# A nanobody on the aromatic face of an SH3 domain

The surface we are covering is a patch of aromatic side chains, bordered by charged and polar loops, on a vertebrate SH3 domain-containing protein. Our binder is a nanobody. Every structure and every change in binding here is computed, not measured.

The target sequence: MELVLVQHDFEYTSKDGRLVSIKPNESYILVSRTNEHWWHVRKDLHTRPFYVPAQYVKELPTIMNTLLRWIHL

The starting nanobody: QVQLVESGGGLVQAGGSLRLSCAASGFTFEAYIMAWYRQAPGKEREWVAAIDNIRGRTRYADSVKGRFTISRDNAKNTVYLQMNSLKPEDTAVYYCNVSAAYSDTEVEEYWGQGTQVTVSA

In silico complex, binder last:
Amino acid sequence: MELVLVQHDFEYTSKDGRLVSIKPNESYILVSRTNEHWWHVRKDLHTRPFYVPAQYVKELPTIMNTLLRWIHL
Amino acid sequence: QVQLVESGGGLVQAGGSLRLSCAASGFTFEAYIMAWYRQAPGKEREWVAAIDNIRGRTRYADSVKGRFTISRDNAKNTVYLQMNSLKPEDTAVYYCNVSAAYSDTEVEEYWGQGTQVTVSA
């Protein structure tokens, strides 16, 4: 499970009416690197994914992802 | 009827400069990214630079950092690519691209027809 950390706030309303809003220092699960500019992410395993600009997030190191998983045992 | 019209390509000597323009129309996306891509003969199309319409943040491929600058004129819905210190390996057809998250399952993407840039040694 890969995580990304939000670097800058980003907000839009999609054409189907869904408000997408991310804030700095929030983390999200990376679902896919859909293309160079738009990545597919979700808040947790129970929420629908949405797109964010790739340049607004930073990938977290693999060891950080492992530690976060073990901390929540 | 999204339209992207590139201009500004041409022939230039190594070390020279060109400025590409892309005029965009026919869409109303709230948030989108405009980008330049290029394709050299016999190679795959590659991303060059991008700018968003929200914060105006820019990104560049490593091969062009420090030499190329992307910018946008919000009033004209036009993006520019200022290309300085051009090298023969910058020779390619340059394409304008716009992409927007349409829904949580789709990214809308549109391409211009391209403009040729040729850099002679």
């Amino acid at each position: 499970m890969e995580l990304v950390l939000v670097q800058h706030d980003f907000e839009y309303t999609s054409k189907d009416g869904r408000l997408v809003s991310i804030k700095p220092n929030e983390s999200y699960i990376l679902v896919s690197r859909t293309n160079e500019h738009w990545w597919h992410v979700r808040k947790d395993l129970h929420t629908r994914p949405f797109y964010v600009p790739a340049q607004y997030v930073k990938e977290l190191p693999t060891i950080m992802n492992t530690l976060l998983r073990w901390i929540h045992l | 009827q999204v339209q992207l019209v590139e201009s500004g390509g041409g022939l230039v000597q190594a070390g020279g400069s060109l400025r590409l323009s892309c005029a965009a129309s026919g869409f109303t996306f709230e948030a989108y990214i405009m980008a330049w891509y290029r394709q050299a003969p016999g190679k795959e199309r590659e991303w060059v630079a991008a700018i968003d319409n929200i914060r105006g943040r820019t990104r560049y491929a490593d091969s062009v950092k420090g030499r190329f600058t992307i910018s946008r004129d919000n009033a004209k819905n036009t993006v520019y690519l200022q290309m300085n210190s051009l090298k023969p390996e910058d020779t390619a057809v340059y394409y304008c691209n716009v992409s927007a998250a349409y829904s949580d399952t789709e990214v809308e993407e549109y391409w211009g027809q391209g403009t040729q840039v040729t850099v002679s040694a």

Numbering runs sequentially along each chain, without an antibody scheme. The target's F10, Y12, W38, Y51, P53 and Y56 form the patch, with H8, D9 and Q55 on one side, K15, D16, R18 and R48 on another, and E36 and H37 alongside. Substitutions are always in the binder, and each design is compared with the working design, our best so far.

## CDR2 and its neighbours

We begin with R59D/A100F/E109F, and relative to the starting nanobody, predicted binding deteriorates sharply. Binder R59 rests against target Q55, while A100 and E109 only graze target W38 and N35. The variant cannot be placed reliably, so we cannot tell whether the charge reversal or the two new rings are responsible.

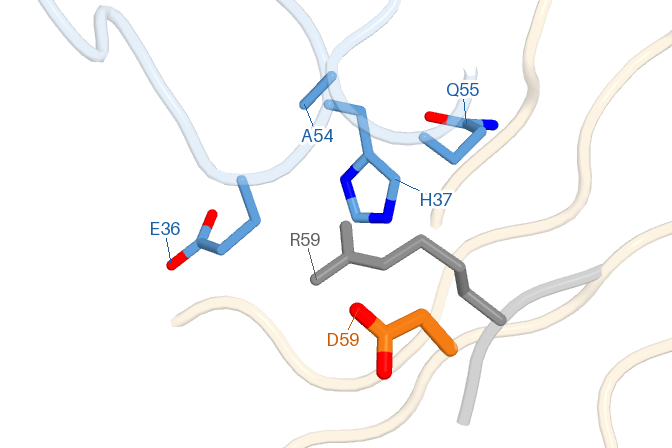
R59D near target E36, H37, A54 and Q55, with the old side chain gray, the new one orange and target residues blue. Each close-up shows one of several predicted models, with close polar atoms joined by dashes; a bond that most other predictions lack is treated as absent in the text.

If we introduce R55Y/S99V/E106L, the predicted verdict is impairment. Binder R55 pairs with target D9 and lies against Y56, S99 hydrogen-bonds to target W38, and E106 hardly reaches target Y51. Tyrosine lacks the charge and valine the hydroxyl, so either could matter, but no dependable model of the complex emerges.

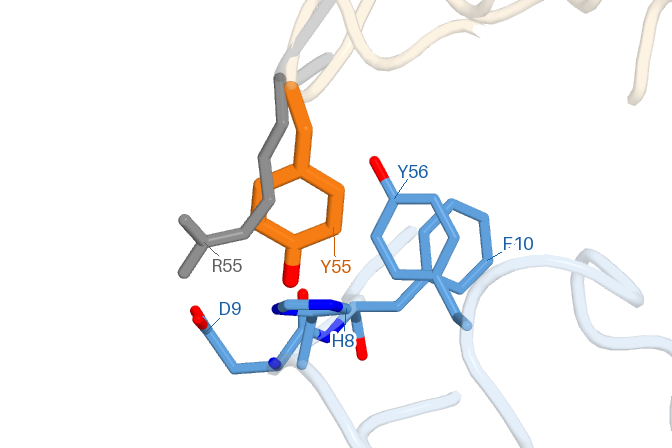
R55Y laid onto the earlier pose, with target H8, D9, F10 and Y56.

With R55G alone, the complex is expected to form less readily. Its geometry is uncertain, but this time the loss belongs to one position. Glycine gives up the side chain that meets target D9 and Y56, and it may also loosen CDR2.

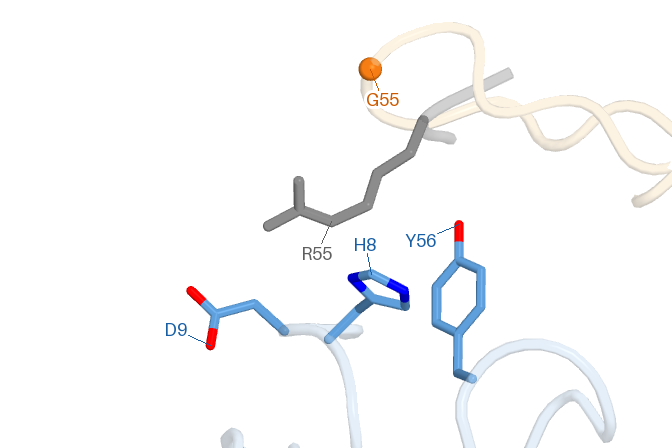
R55G beside target H8, D9 and Y56.

## The central patch and CDR3

The I33N/D52I/S103I variant is predicted to bind far less tightly. Binder I33, in CDR1, sits against target H37, W38 and P53; D52 hydrogen-bonds to target Y56; and S103 skims target S14 and Y51. Asparagine plausibly suits those rings less well than isoleucine, though with three substitutions and no reliable placement, that remains an inference.

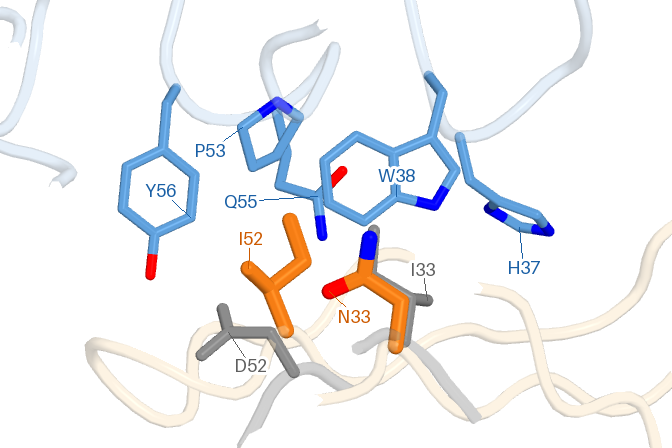
I33N and D52I laid onto the earlier pose, with target H37, W38, P53, Q55 and Y56.

A101S/D104N/T105I appears, in the prediction, to impair binding severely. Binder A101 nestles among target Y12, W38 and Y51, and T105 only brushes Y51. Binder D104 forms salt bridges with target R18 and R48, although the like-charged D16 is close. The variant, whose position is unresolved, puts a hydroxyl among the rings and neutralizes that aspartate; either may be costly.

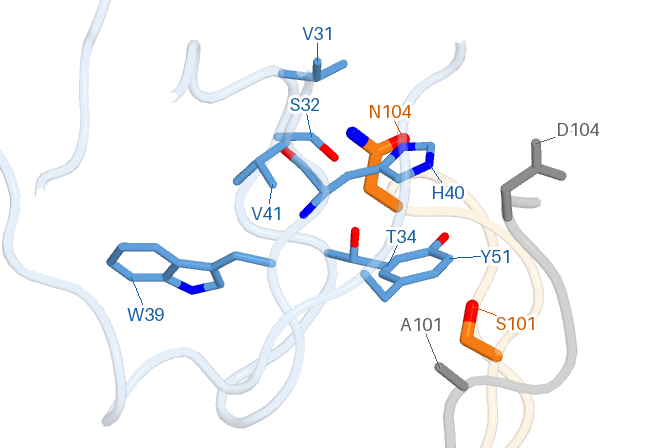
D104N and A101S laid onto the earlier pose, with target residues including W39, H40 and Y51.

The target is predicted to associate much less readily with S103A/D104S/V107W. Binder S103 contributes little contact, but D104 again loses its charge, and V107, which fits against target W38 and Y51, becomes much larger. Crowding is possible, though we have no trustworthy structure to check.

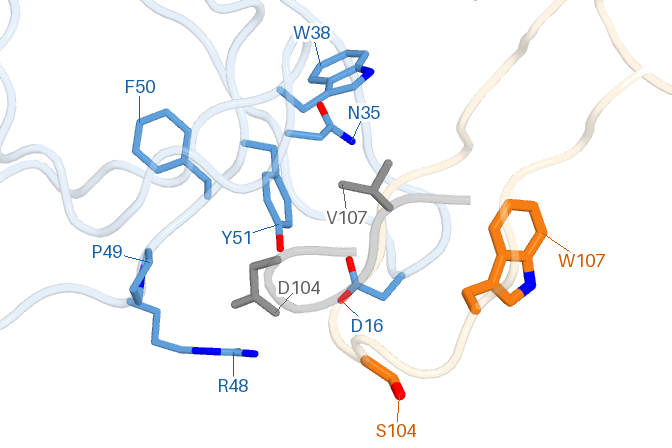
D104S and V107W laid onto the earlier pose, with target residues including D16, W38, R48 and Y51.

## The rim at H37, Q55 and Y56

For A35Y/R55K/R59Y, predicted binding deteriorates steeply. Binder A35 already touches target H37, so tyrosine may not fit there. Lysine keeps the charge at 55, while position 59 loses its own beside target Q55. The binding mode is uncertain and the effects cannot be separated, so we are still working from the starting nanobody.

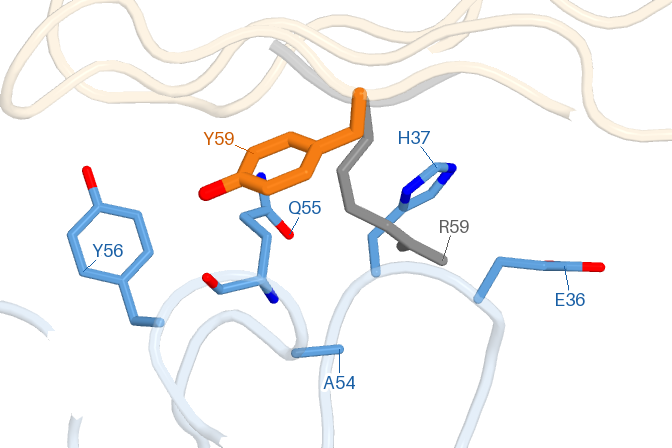
R59Y laid onto the earlier pose, with target E36, H37, A54, Q55 and Y56.

If we introduce R57K, the predicted verdict is improvement. Like the arginine, binder K57 hydrogen-bonds to target H8 and lies against H8 and Y56. It also reaches target Q55, adding packing and a backbone hydrogen bond, so the slimmer side chain may let CDR2 settle closer. Elsewhere, binder R59 gains a hydrogen bond to target H37, and binder Y37 loses one to target E36. This becomes the working design.

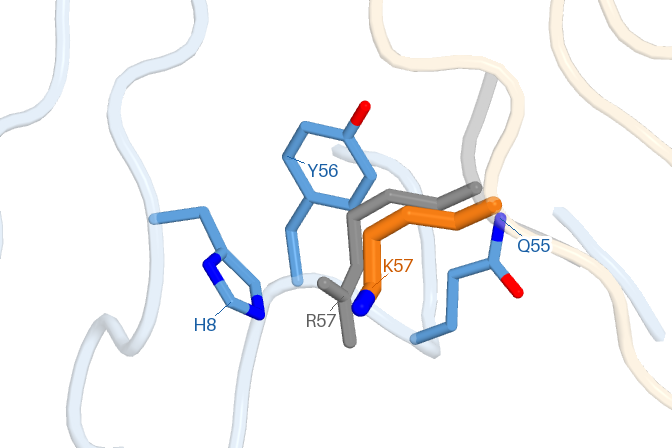
R57K among target H8, Q55 and Y56.

With D52M/K57I/E106V, the complex is expected to form more readily. Binder M52 trades the aspartate's hydrogen bonds to target Q55 and Y56 for packing across F10, W38, P53, Q55 and Y56. Binder I57 gives up the hydrogen bond to target H8 but keeps the packing and the backbone bond to Q55. V106 remains at the fringe of target Y51.

Elsewhere, binder F29 meets target K15 and D104 no longer sits close to target D16, while R59 loses its bond to target H37. More nonpolar contact could explain the gain, but no single substitution can claim it. We carry all three forward.

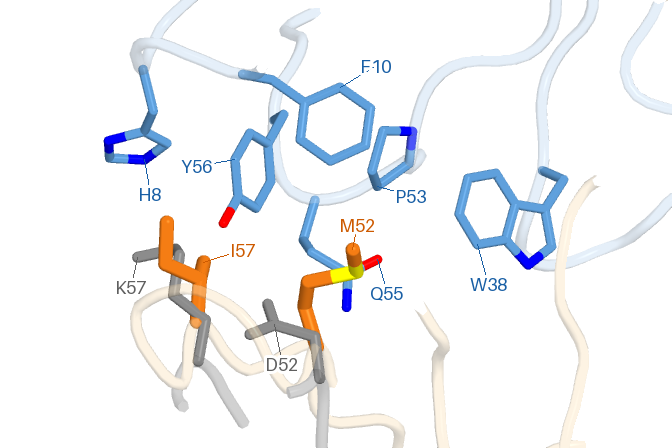
D52M and K57I with target H8, F10, W38, P53, Q55 and Y56.

## The K15 loop and the contacts around it

The F29Y variant is predicted to bind about as tightly as the working design. Either ring at this CDR1 position leans on target K15, and a new hydrogen bond from binder T28 to K15 brings no evident benefit. We keep phenylalanine.

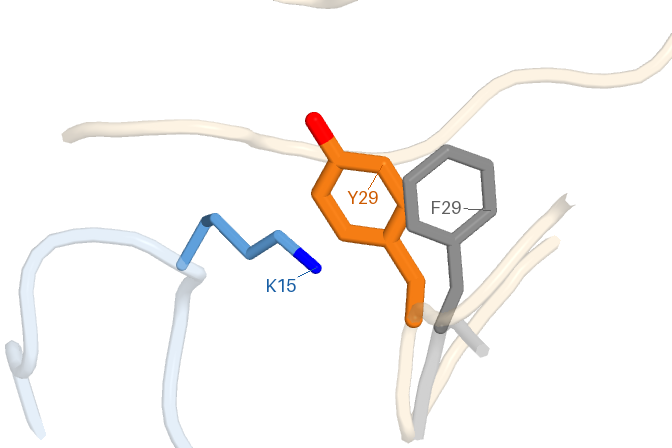
F29Y beside target K15.

F29L/I57L/D104N appears to impair predicted binding greatly. The leucines alter the shapes presented to target K15 and to H8, Q55 and Y56, while asparagine removes the charge facing target R18 and R48. There is no credible placement to inspect, but removal of that charge is a recurring suspect.

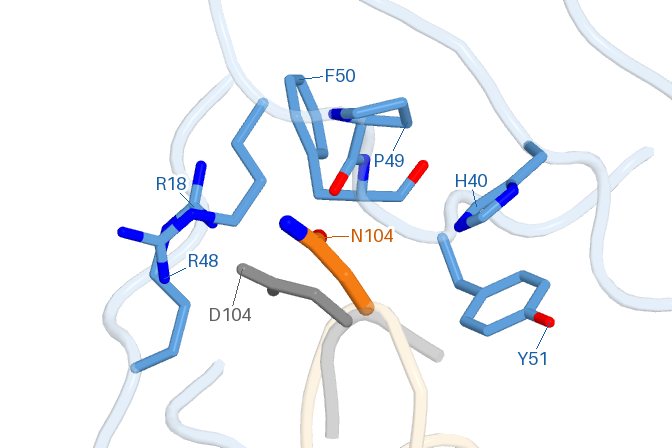
D104N laid onto the earlier pose, with target residues including R18, H40 and R48.

The target is predicted to associate more readily with M52D/Y102A/V106E. Binder position 52 gives up methionine's broad packing and recovers its hydrogen bond to target Y56, while E106 still scarcely touches Y51. Binder A102 loses tyrosine's packing on target K15 and a backbone bond to D16, but keeps the backbone pairing with K15. The backbone hydrogen bond to target Y56 passes from binder I54 to R55.

These contacts do not readily explain the gain. We do learn that M52, V106 and the ring at 102 are dispensable in this combination. It becomes the working design, differing from the start by R57I/Y102A.

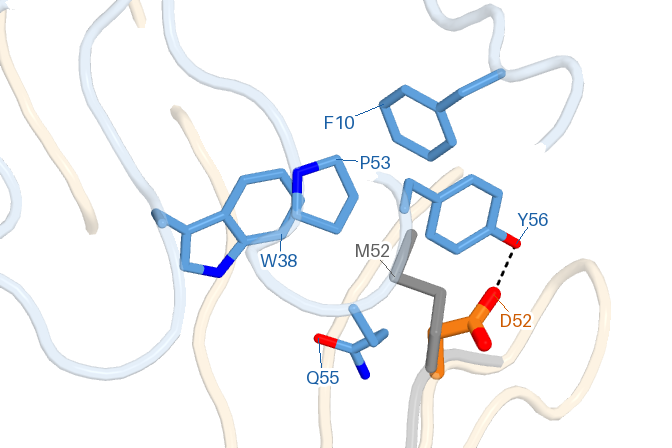
M52D with target F10, W38, P53, Q55 and Y56.

With F29Y on this new background, predicted binding stays essentially unchanged. Both rings again rest on target K15, suggesting that the hydroxyl adds little. F29 stays.

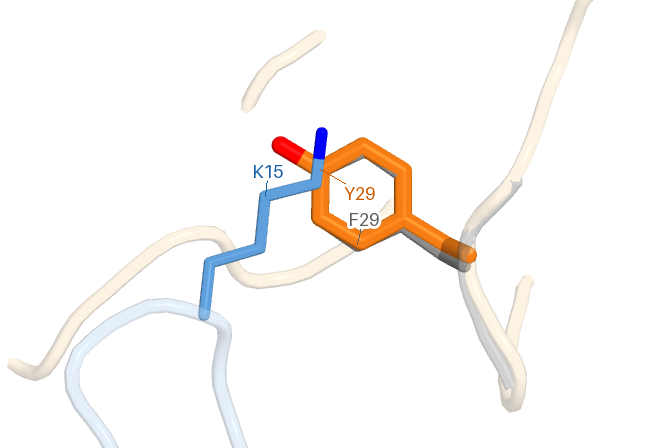
F29Y and its target neighbour K15.

## The R18 edge, the W38 patch and the Y56 rim

If we introduce I33N/D104Y/V107I, the predicted verdict is severe impairment. This puts a polar group against target H37, W38 and P53, removes the salt bridge to target R18, and adds bulk beside W38 and Y51. The arrangement is too uncertain to tell which matters most.

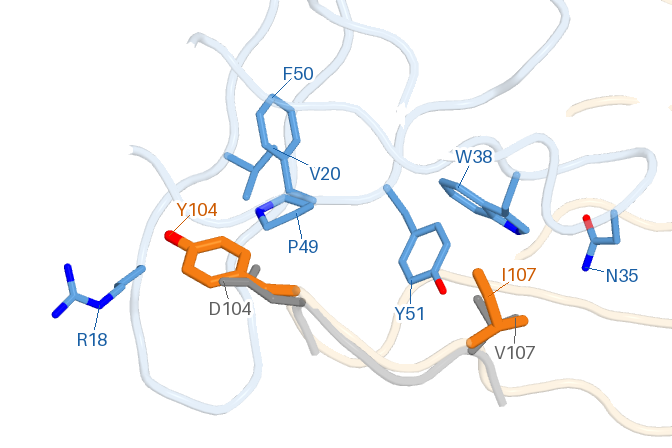
D104Y and V107I with target residues including R18, W38, F50 and Y51.

With F29E/I33Y/D104Y, the complex is expected to form far less readily. Yet binder E29 gains a salt bridge to target K15, Y33 adds a hydrogen bond to target Q55, and Y104 spreads over target R18, V20, R48 and F50. Against that, the salt bridge to R18 disappears, binder A35 and Y37 stop packing on target H37, and I57 loses its backbone bond to Q55. The larger rings may shift the binder out of its seat: new contacts need not compensate for those they displace.

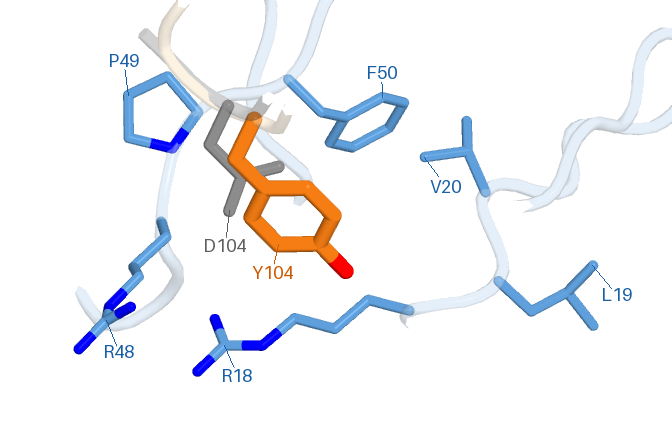
D104Y with target R18, L19, V20, R48, P49 and F50.

The R55G variant of this working design is predicted to bind much less tightly. Here binder R55 has no salt bridge to target D9; it packs on Y56 and bonds to it through the backbone. Glycine retains only a glancing contact. Binder R59 also loses its salt bridge to target E36, and S99 a hydrogen bond to W38, despite new bonds from Y37 to target E36 and S99 to target N35. Arginine thus seems to offer packing and loop support beyond its charge.

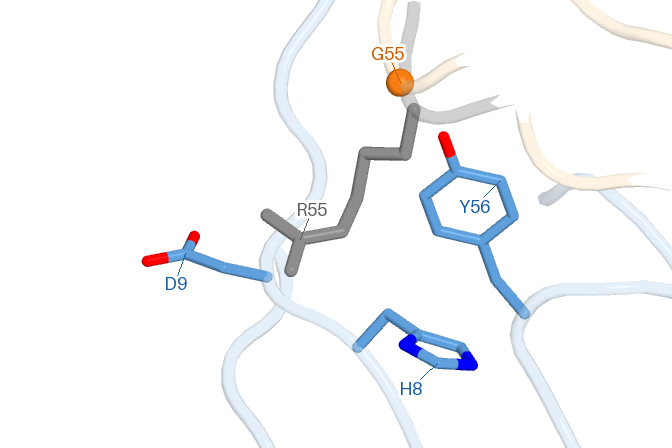
R55G with target H8, D9 and Y56.

I33Q/R55I/R59N appears to impair predicted binding heavily. It makes binder position 33 polar, puts a shorter, branched side chain beside target Y56, and removes the arginine that now pairs with target E36 and rests on A54 and Q55. Without a reliable structure, we cannot apportion the loss.

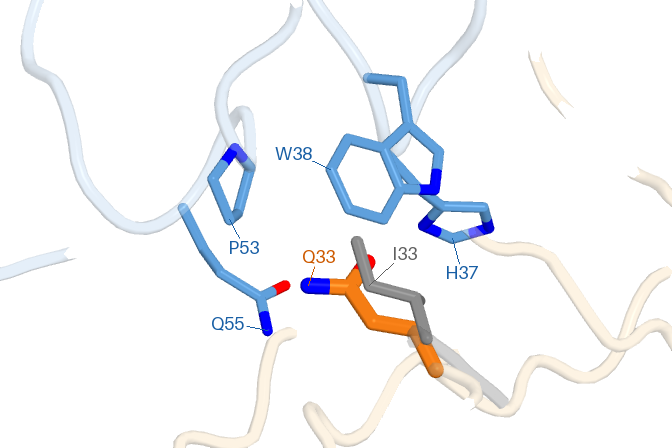
I33Q with target H37, W38, P53 and Q55.

## What this surface asks of a binder

The best design overall is the R57I/Y102A nanobody. It is predicted to bind far better than the start, although confidence in its interface is only moderate.

Its sequence: QVQLVESGGGLVQAGGSLRLSCAASGFTFEAYIMAWYRQAPGKEREWVAAIDNIRGITRYADSVKGRFTISRDNAKNTVYLQMNSLKPEDTAVYYCNVSAAASDTEVEEYWGQGTQVTVSA

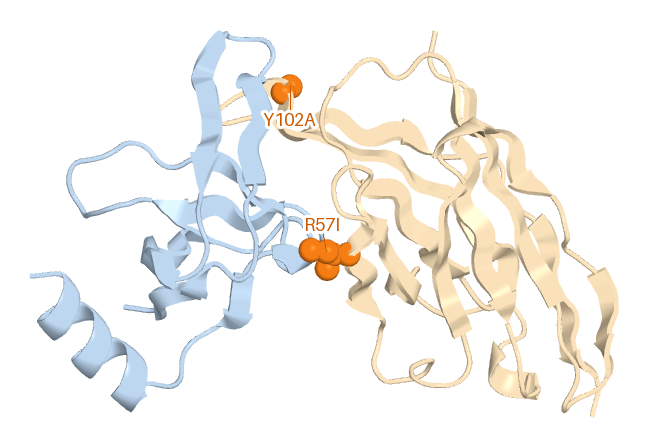
The final complex, with the target pale blue, the binder pale orange and side chains that differ from the start as orange spheres.

The predictions favor compact nonpolar side chains over the target's central rings: binder I33 on H37, W38 and P53, A35 on H37, and A101 and V107 on W38 and Y51. Binder S99 adds hydrogen bonding to target W38. Along the target's Q55 and Y56 rim, they favor aspartate at binder position 52, arginine at 55, and lysine or isoleucine over arginine at 57.

At the edges, the favored design pairs binder R59 with target E36 and binder D104 with target R18. Against target K15, phenylalanine and tyrosine serve equally at 29, and alanine suffices for the backbone pairing at 102.

The clearest thing to avoid is glycine at 55, which lowers predicted binding on its own in both backgrounds. The predictions also disfavor designs that replace I33, R59 or D104, or enlarge the small residues over the patch, though those warnings come from combined substitutions and are less certain for any one position.